Target, a DUF1433 domain-containing protein from Staphylococcus: MKHDEKQKESIIIYMKYNVKDYKEIKFEEHKENSLDGFVITGFINNDKTNTFSAHMWSEDDYQFEYLSTYSGYIAKNMPENPKSVSEIKKEQSNKEDKKKDD

Starting antibody Fv: VH: QVQLVQSGAEVRKPGASVTVSCKTSGYVYGNNEVVWVRQAPGQGLEWMGVIHPKRGGKYFAQKFKGRVTLTRDTSTSTVFMELSSLRSDDTAIYYCARFGVVDNEEISVVKIVFWGQGTLVTVSS VL: DIVMTQSPLSLPVTPGEAASISCRSSQSVLLNDVLNYLDWYLQKPGQSPQLLIYLASNRFTGVPHRFSGSGSGTEFTLKISRVEAEDVGVYYCMQSLGTYTFGQGTKVEIK

Predicted starting complex, target first:
Amino acid sequence: MKHDEKQKESIIIYMKYNVKDYKEIKFEEHKENSLDGFVITGFINNDKTNTFSAHMWSEDDYQFEYLSTYSGYIAKNMPENPKSVSEIKKEQSNKEDKKKDD
Amino acid sequence: QVQLVQSGAEVRKPGASVTVSCKTSGYVYGNNEVVWVRQAPGQGLEWMGVIHPKRGGKYFAQKFKGRVTLTRDTSTSTVFMELSSLRSDDTAIYYCARFGVVDNEEISVVKIVFWGQGTLVTVSS
Amino acid sequence: DIVMTQSPLSLPVTPGEAASISCRSSQSVLLNDVLNYLDWYLQKPGQSPQLLIYLASNRFTGVPHRFSGSGSGTEFTLKISRVEAEDVGVYYCMQSLGTYTFGQGTKVEIK
Repeated sequence: MKHDEKQKESIIIYMKYNVKDYKEIKFEEHKENSLDGFVITGFINNDKTNTFSAHMWSEDDYQFEYLSTYSGYIAKNMPENPKSVSEIKKEQSNKEDKKKDD
Repeated sequence: QVQLVQSGAEVRKPGASVTVSCKTSGYVYGNNEVVWVRQAPGQGLEWMGVIHPKRGGKYFAQKFKGRVTLTRDTSTSTVFMELSSLRSDDTAIYYCARFGVVDNEEISVVKIVFWGQGTLVTVSS
Repeated sequence: DIVMTQSPLSLPVTPGEAASISCRSSQSVLLNDVLNYLDWYLQKPGQSPQLLIYLASNRFTGVPHRFSGSGSGTEFTLKISRVEAEDVGVYYCMQSLGTYTFGQGTKVEIK
């Protein structure tokens, strides 16, 4: 549950930054993936057809970085090249540092 | 128009490595990840892994971890799949593929829609 | 490992007859109690695979209405109401919930 909450926060960060019409999120399930890592599923904007499946891959040290399975409605509201959670966090840190320097 | 154009057929000996390229063109709304799938002669389809052509993020089927390397060249919109320590049972057609949005009046979803032409890799002594 | 099991593996048919292909997953592919992440692909001889049915029952653009999909959770069926010569090829079910796993394929042939 503690790790689960960290990954849910990362999923929210991802949705807020990358998904234009994002309003709210509901998480449904946490599952071990028999192939690799684990999965947190859910939906956004109070519409169960706006689904996502967030995978925590071993390649990413079991941290959520980007969506691999999601609805077409989510896809239509994302940029061509969505940023990973690590990229978003780095970009936000750089903005804070730039403010301090100037 | 979305297109995926793969490099030509390859022949290798056991123990070698092979690299297959996949040049993508055309904008795919939503998901730009490239999927790799193979098909041994007379056998079914087998997923190998995925790479994002610009961000470089990647993930693999468990069977191929440690042997498959996925890379990209963002300047040419090309991704590369390298399979190492080849065995004769790695003889297969290797496909790259991409996602597209599929819609009807009730649902909109992202699915694997666009496929490359396939690349035959033959591993023989 | 999620295992996708198809039956039959070989399906000779007479043109105009119906055909039915079963697909069973080792784990439920039903997401949010709403969406079954089970797709069907057709690979015609000498061609790349092509999407036929998505989310268990939705026909991809241009797919004839003689193709229909059904099922939920772990058990799924693809039906062809009247098989035509152009329908020959290998049919694959695939789960797409987080990862991708294909069934073994069902070869449909005209007898």

The heavy chain initially covered the target's W57–E59 and Y66–Y70 loops, the helix carrying G72 and K76, and the E80–P82 stretch. Light-chain CDR-L1 lay across the strands around T41 and T51. Binder residues carry H: or L:, target residues have no prefix, and numbering is sequential along each chain. All structures and outcomes here were computed rather than measured, so real binding may differ.

## Mutant 1: H:D103E

The predicted consequence of H:D103E was stronger binding, and it became the parent sequence. Both acids formed a salt bridge from CDR-H3 to K76, so glutamate's extra methylene may simply have given a more comfortable reach. Farther away, L:N32 gained contact with F43 and a hydrogen bond to the K48 backbone, although L:D33 moved close to the like-charged E28.

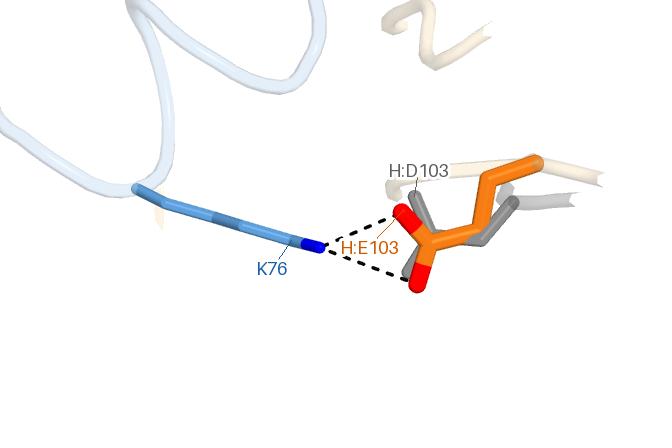
H:D103E beside K76, with the old side chain gray, the new one orange and target residues blue. Only one of the repeated predictions is pictured each time, with dashes for its possible hydrogen bonds; the text goes by what most predictions agree on, which may be fewer bonds.

## Mutant 2: H:V101L

It seemed that H:V101L, placed in the parent sequence, was inconsequential for predicted binding. This CDR-H3 valine rested against G72, and the longer leucine reached K76 as well. The extra contact brought no clear benefit, and the edit was not kept.

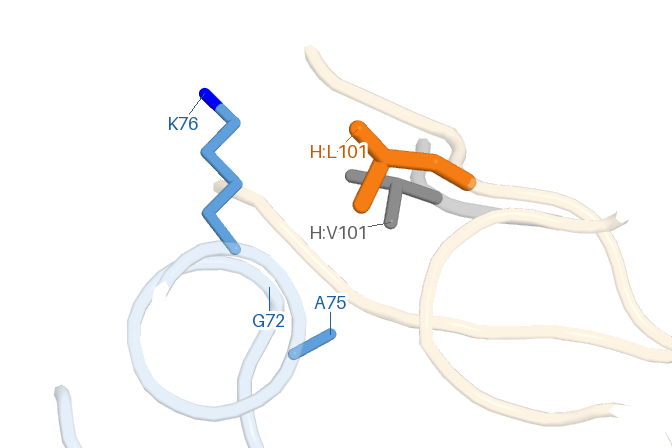
H:V101L with G72, A75 and K76.

## Mutant 3: H:Y27I and L:L97F

The predicted affinity with H:Y27I and L:L97F trailed that of the parent sequence. H:Y27 in CDR-H1 had leaned on E80, and L:L97 in CDR-L3 on K31. The mutant could not be placed reliably, so neither new contacts nor blame could be assigned.

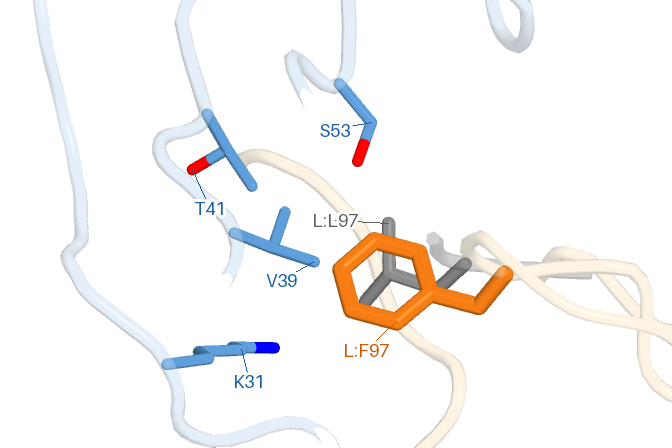
L:L97F with K31, V39, T41 and S53.

## Mutant 4: L:L30V and L:L31Y

For the L:L30V plus L:L31Y mutant, the interface was predicted to bind worse. In CDR-L1, L:V30 only grazed K31, as leucine had. L:Y31 kept the T41 and T51 contacts and added hydrogen bonds to the G42 and F52 backbones. However, the pose shifted, L:N32 lost its bond to G42, and H:K65 let go of D36 and S58. Accommodating the ring may have cost more than it earned, though it was not tested alone.

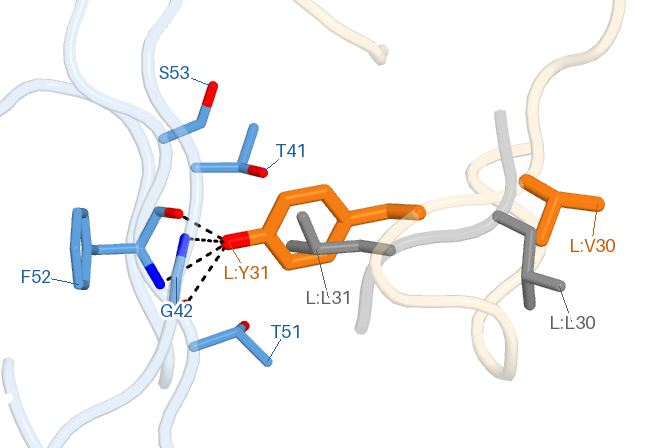
L:L31Y and L:L30V with T41, G42, T51, F52 and S53.

## Mutant 5: H:I107W and L:G98K

Honestly, the H:I107W plus L:G98K mutant looked like a step backward in the prediction. Tryptophan in CDR-H3 met T49 just as isoleucine had. In CDR-L3, glycine had skimmed S53, H55, W57 and T69, while lysine brushed K31–N33 and H55. The added bulk bought no firm new contact, and the H:K65–D36, H:S108–Y73 and L:D1–S34 interactions disappeared.

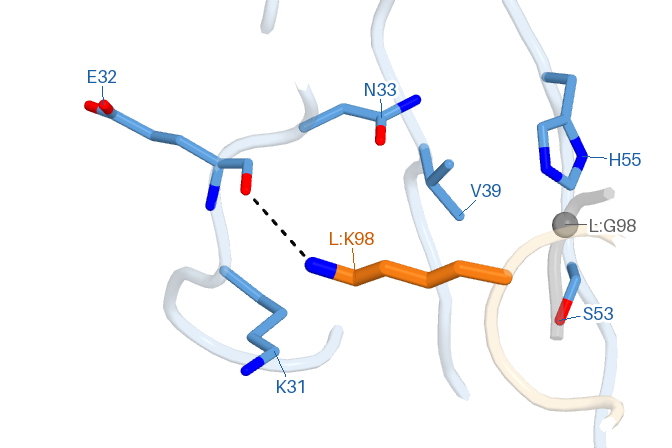
L:G98K with K31, E32, N33, V39, S53 and H55.

## Mutant 6: H:N31D and H:S108T

Combining H:N31D and H:S108T greatly weakened predicted binding. H:N31 in CDR-H1 had sat against Y70, while H:S108 in CDR-H3 lay on G72 and Y73, with a backbone-to-backbone hydrogen bond to G72. A new charge or a branched side chain could disturb such close fits, but no trustworthy pose emerged to check either idea.

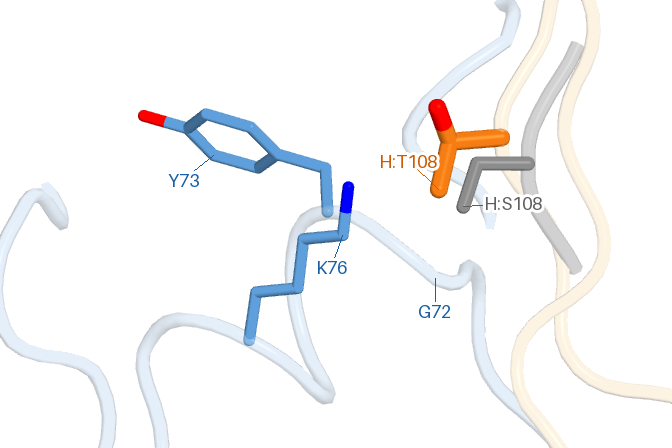
H:S108T with G72, Y73 and K76.

## Mutant 7: L:Y37L

L:Y37L appeared to make no real difference to predicted binding and was not kept. The CDR-L1 tyrosine had hydrogen-bonded to T51 and rested on T69, whereas leucine only grazed T69. Elsewhere, H:K65 gained a salt bridge to E59 and L:N32 traded its K48 bond for contact with T51, while H:S108 left Y73. The tyrosine's hydrogen bond was apparently dispensable.

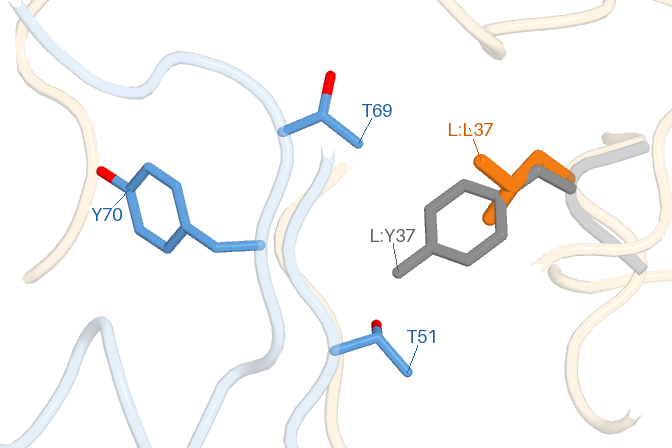
L:Y37L with T51, T69 and Y70.

## Mutant 8: L:N32W and L:L35H

The computed affinity with L:N32W and L:L35H, both in CDR-L1, fell below that of the parent sequence. Tryptophan spread over more surface and hydrogen-bonded to T41, but gave up asparagine's bonds to the G42 and K48 backbones. Histidine lost leucine's hold on T49 and T51, and the H:I107–T49 and L:L31–T51 contacts went too. Broader coverage evidently did not offset those losses.

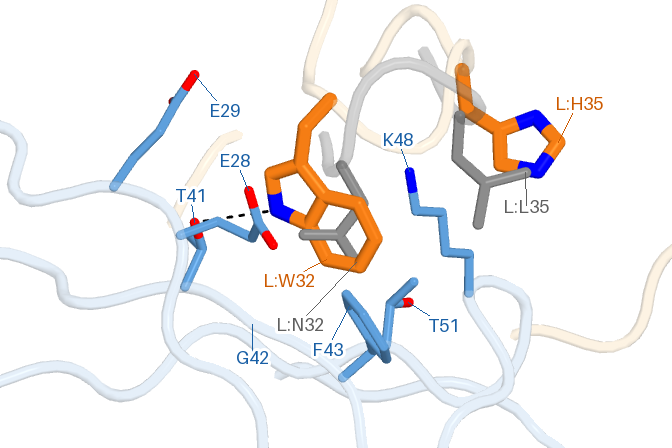
L:N32W and L:L35H with E28, E29, T41, G42, F43, K48 and T51.

## Mutant 9: L:Y37Q and L:T101M

With L:Y37Q and L:T101M, the modelled interface bound worse. Glutamine dropped the tyrosine's T51 and T69 contacts, and methionine in CDR-L3 lost threonine's faint touch on target L35. L:N32 also left F43. Since L:Y37L had been tolerated, the lost T51 bond alone was an unlikely explanation. Either glutamine's polarity or the methionine could have been responsible.

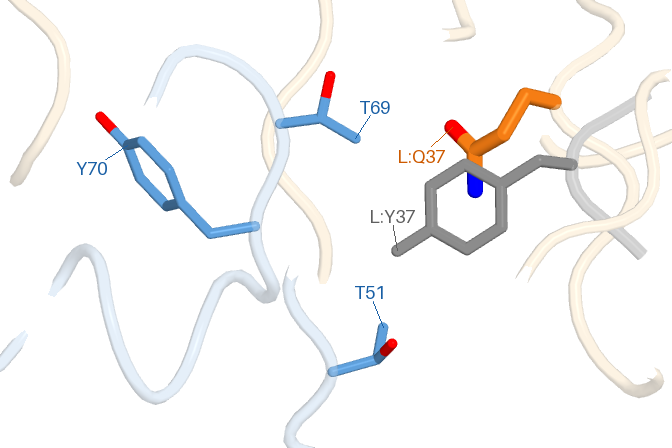
L:Y37Q with T51, T69 and Y70.

## Mutant 10: H:Y59Q

Frankly, H:Y59Q looked like a setback for predicted binding. The CDR-H2 tyrosine had lain against both W57 and Y66, and glutamine retained only W57. A flexible amide was probably a poor substitute for a broad ring among these aromatics.

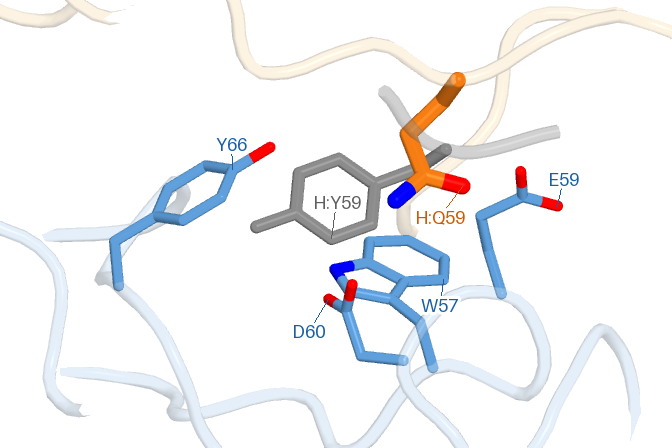
H:Y59Q with W57, E59, D60 and Y66.

## Mutant 11: L:L30D

The consequence of L:L30D was weaker predicted binding. The leucine had hardly reached K31, and the mutant's placement was too uncertain to read, so contacts did not explain the result. One possibility is that leucine helped support the shape of CDR-L1.

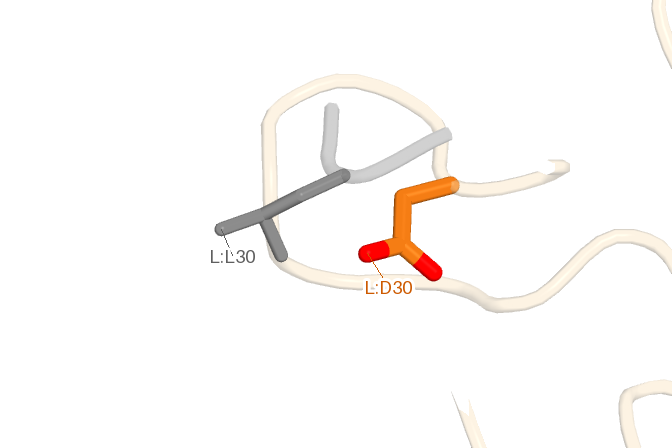
L:L30D, with no target residue near enough to be drawn.

## Mutant 12: H:K58N and L:N32Y

Adding H:K58N and L:N32Y to the parent sequence seemed unfavorable to predicted binding. The CDR-H2 edit removed glancing contacts with E59 and Y66. L:Y32 kept the G42 backbone bond but exchanged the one to K48 for one to F52. H:K65 gained a salt bridge to E59, while L:D1 left S34. As in the L:N32W mutant, H:I107 lost T49 and L:L31 lost T51, hinting that a ring here displaced other contacts.

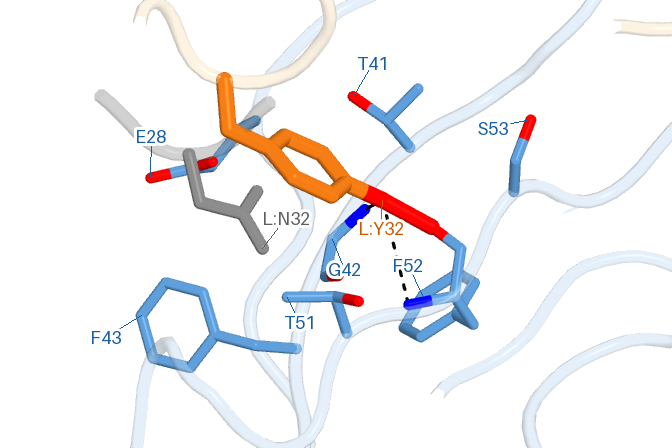
L:N32Y with E28, T41, G42, F43, T51, F52 and S53.

## Mutant 13: H:F99K

The predicted affinity conferred by H:F99K far exceeded that of the parent sequence, which this mutant replaced. The CDR-H3 phenylalanine had made no lasting target contact, whereas lysine hydrogen-bonded to the S68 backbone. H:E33 and H:Y59 also gained hydrogen bonds to S68, and H:N31 gained one to Y70. A long, flexible donor seemed to organize a polar network on this loop, outweighing the loss of the H:S108–Y73 and L:D1–S34 contacts.

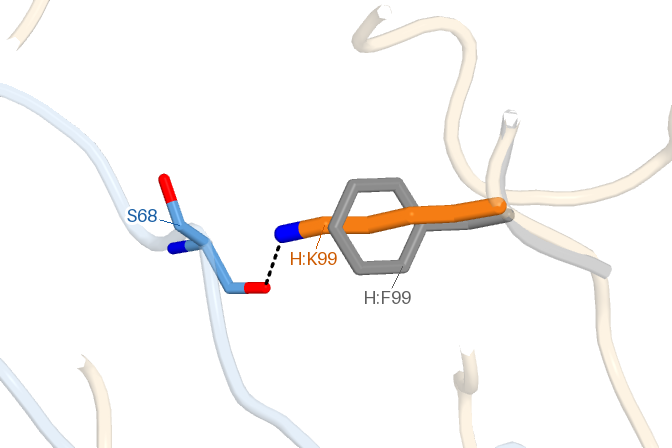
H:F99K with S68.

## Mutant 14: H:N31Y and L:L97A

The H:N31Y plus L:L97A mutant was expected to bind worse. H:Y31 still touched Y70 but lost asparagine's hydrogen bond, and H:E33 and H:Y59 lost theirs to S68, although H:W47 gained contact with W57. L:A97 preserved leucine's backbone bond to S53. Disruption of the polar network was a plausible cause, but the edits were not separated.

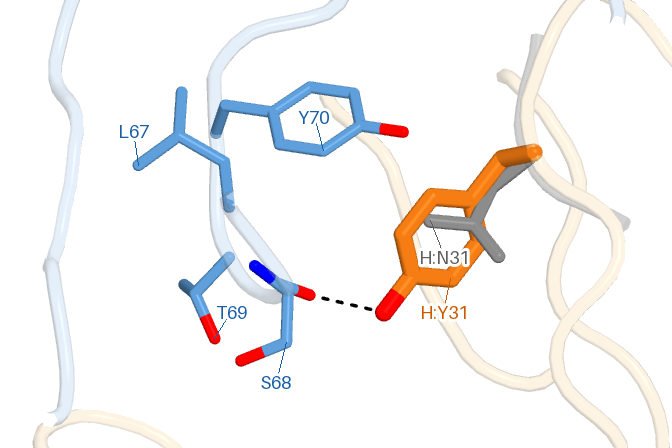
H:N31Y with L67, S68, T69 and Y70.

## Mutant 15: H:G57Y and H:V101L

Honestly, H:G57Y with H:V101L looked like an improvement in the prediction, and the pair became part of the parent sequence. In CDR-H2, tyrosine settled against Y66, which glycine had only skimmed. Leucine turned valine's light touch on the helix into firm contact with G72 and K76. The H:W47–W57 and L:N32–E28 contacts also appeared. H:V101L alone had been neutral, but that was before H:F99K, so neither edit could take sole credit.

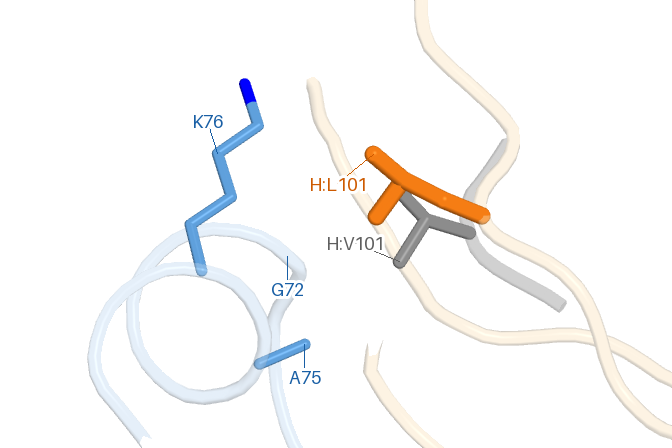
H:V101L with G72, A75 and K76.

## Mutant 16: L:L31P

L:L31P sharply weakened predicted binding. Leucine had spanned T41 and T51, while proline touched only T41. Next door, L:N32 gained a hydrogen bond to T51 but lost its backbone bond to E28 and its hold on G42. Proline restricts the backbone and lacks an amide hydrogen, so it may have distorted CDR-L1.

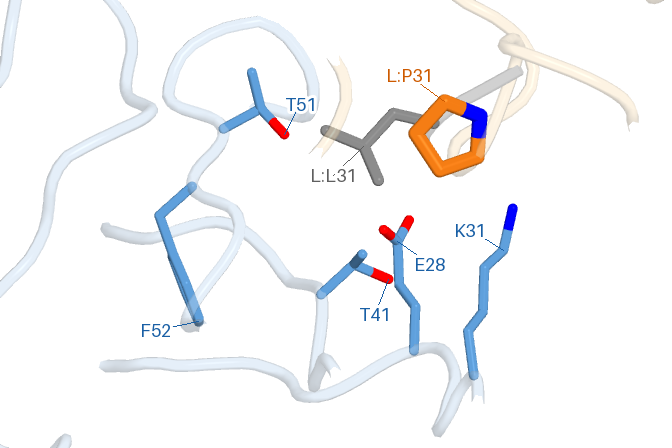
L:L31P with E28, K31, T41, T51 and F52.

## Mutant 17: L:Q27Y and L:L31K

It seemed that L:Q27Y and L:L31K, both in CDR-L1, were unfavorable to predicted binding. L:Y27 gave up glutamine's hydrogen bond to S34 and merely brushed E32. L:K31 kept T41 but lost T51, perhaps because a charged side chain suited the threonine pair less well than leucine. The H:R55–K83 and L:N32–E28 contacts also went, and either edit could have contributed.

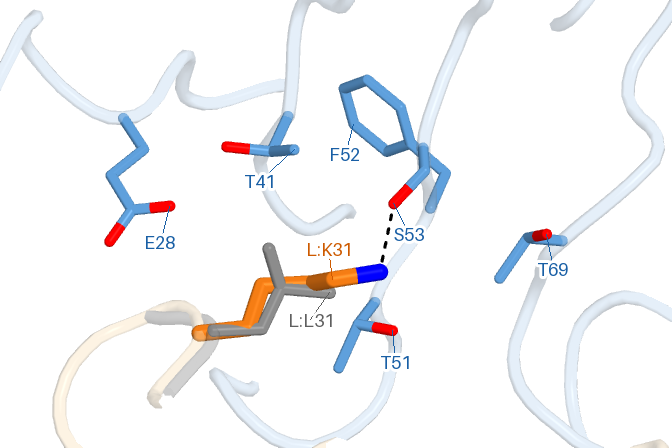
L:L31K with E28, T41, T51, F52, S53 and T69.

## Mutant 18: H:Y59A

The modelled affinity with H:Y59A trailed that of the parent sequence. The tyrosine had contacted W57, Y66 and S68, hydrogen-bonding to the last. Alanine kept only W57, and H:K65 lost its salt bridge to E59. Glutamine had also lost Y66, suggesting that the ring's span mattered.

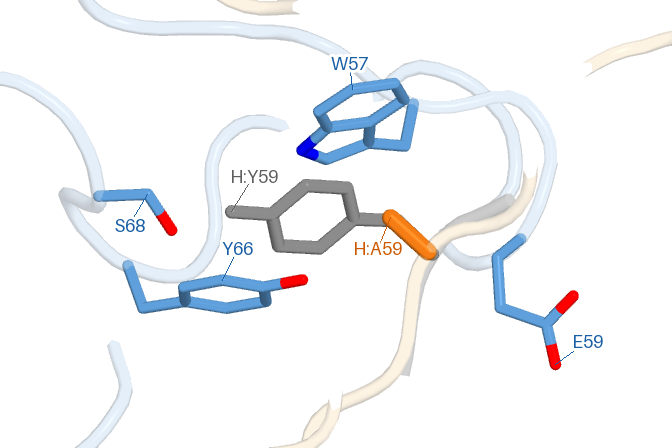
H:Y59A with W57, E59, Y66 and S68.

## The final design and what the target wants

The best design overall was mutant 15, carrying H:G57Y, H:F99K, H:V101L and H:D103E. It was predicted to bind far better than the start, with a confidently modelled interface.

Final sequence: VH: QVQLVQSGAEVRKPGASVTVSCKTSGYVYGNNEVVWVRQAPGQGLEWMGVIHPKRGYKYFAQKFKGRVTLTRDTSTSTVFMELSSLRSDDTAIYYCARKGLVENEEISVVKIVFWGQGTLVTVSS VL: DIVMTQSPLSLPVTPGEAASISCRSSQSVLLNDVLNYLDWYLQKPGQSPQLLIYLASNRFTGVPHRFSGSGSGTEFTLKISRVEAEDVGVYYCMQSLGTYTFGQGTKVEIK

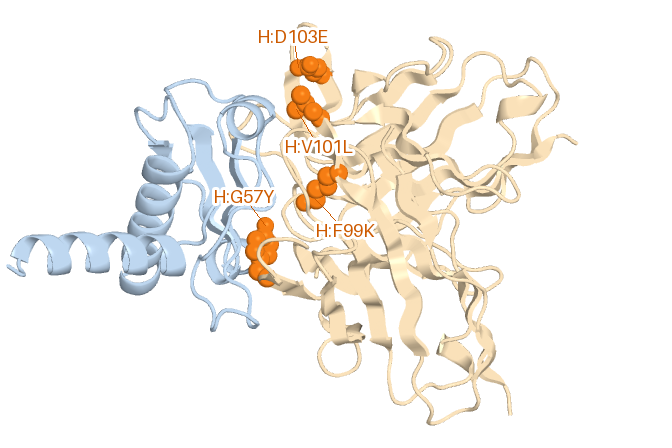
The whole final complex, with the target pale blue, the binder pale orange and side chains that differ from the start as orange spheres.

The predictions favored polar partners for the S68–Y70 loop, above all H:K99 reaching the S68 backbone, supported by H:E33, H:N31 and H:Y59. Beside that, the W57 and Y66 patch suited aromatics, most clearly H:Y59 and possibly H:Y57. At the helix, K76 was better served by glutamate than aspartate at H:103, with H:L101 alongside and H:S108 bonded to the G72 backbone. H:R55 and H:K65 supplied salt bridges to E87 and E59, though neither was ever edited.

On the strands, the predictions favored leaving CDR-L1 largely alone, with leucines at L:31 and L:35 against the threonines and a compact L:N32 bonding to the G42 and K48 backbones. L:Y37 could give way to leucine. The clearest things to avoid were proline at L:31, aspartate at L:30 and glutamine or alanine at H:59. Large rings at L:31, L:32 and H:31 were also suspect, although they were only tried alongside other edits.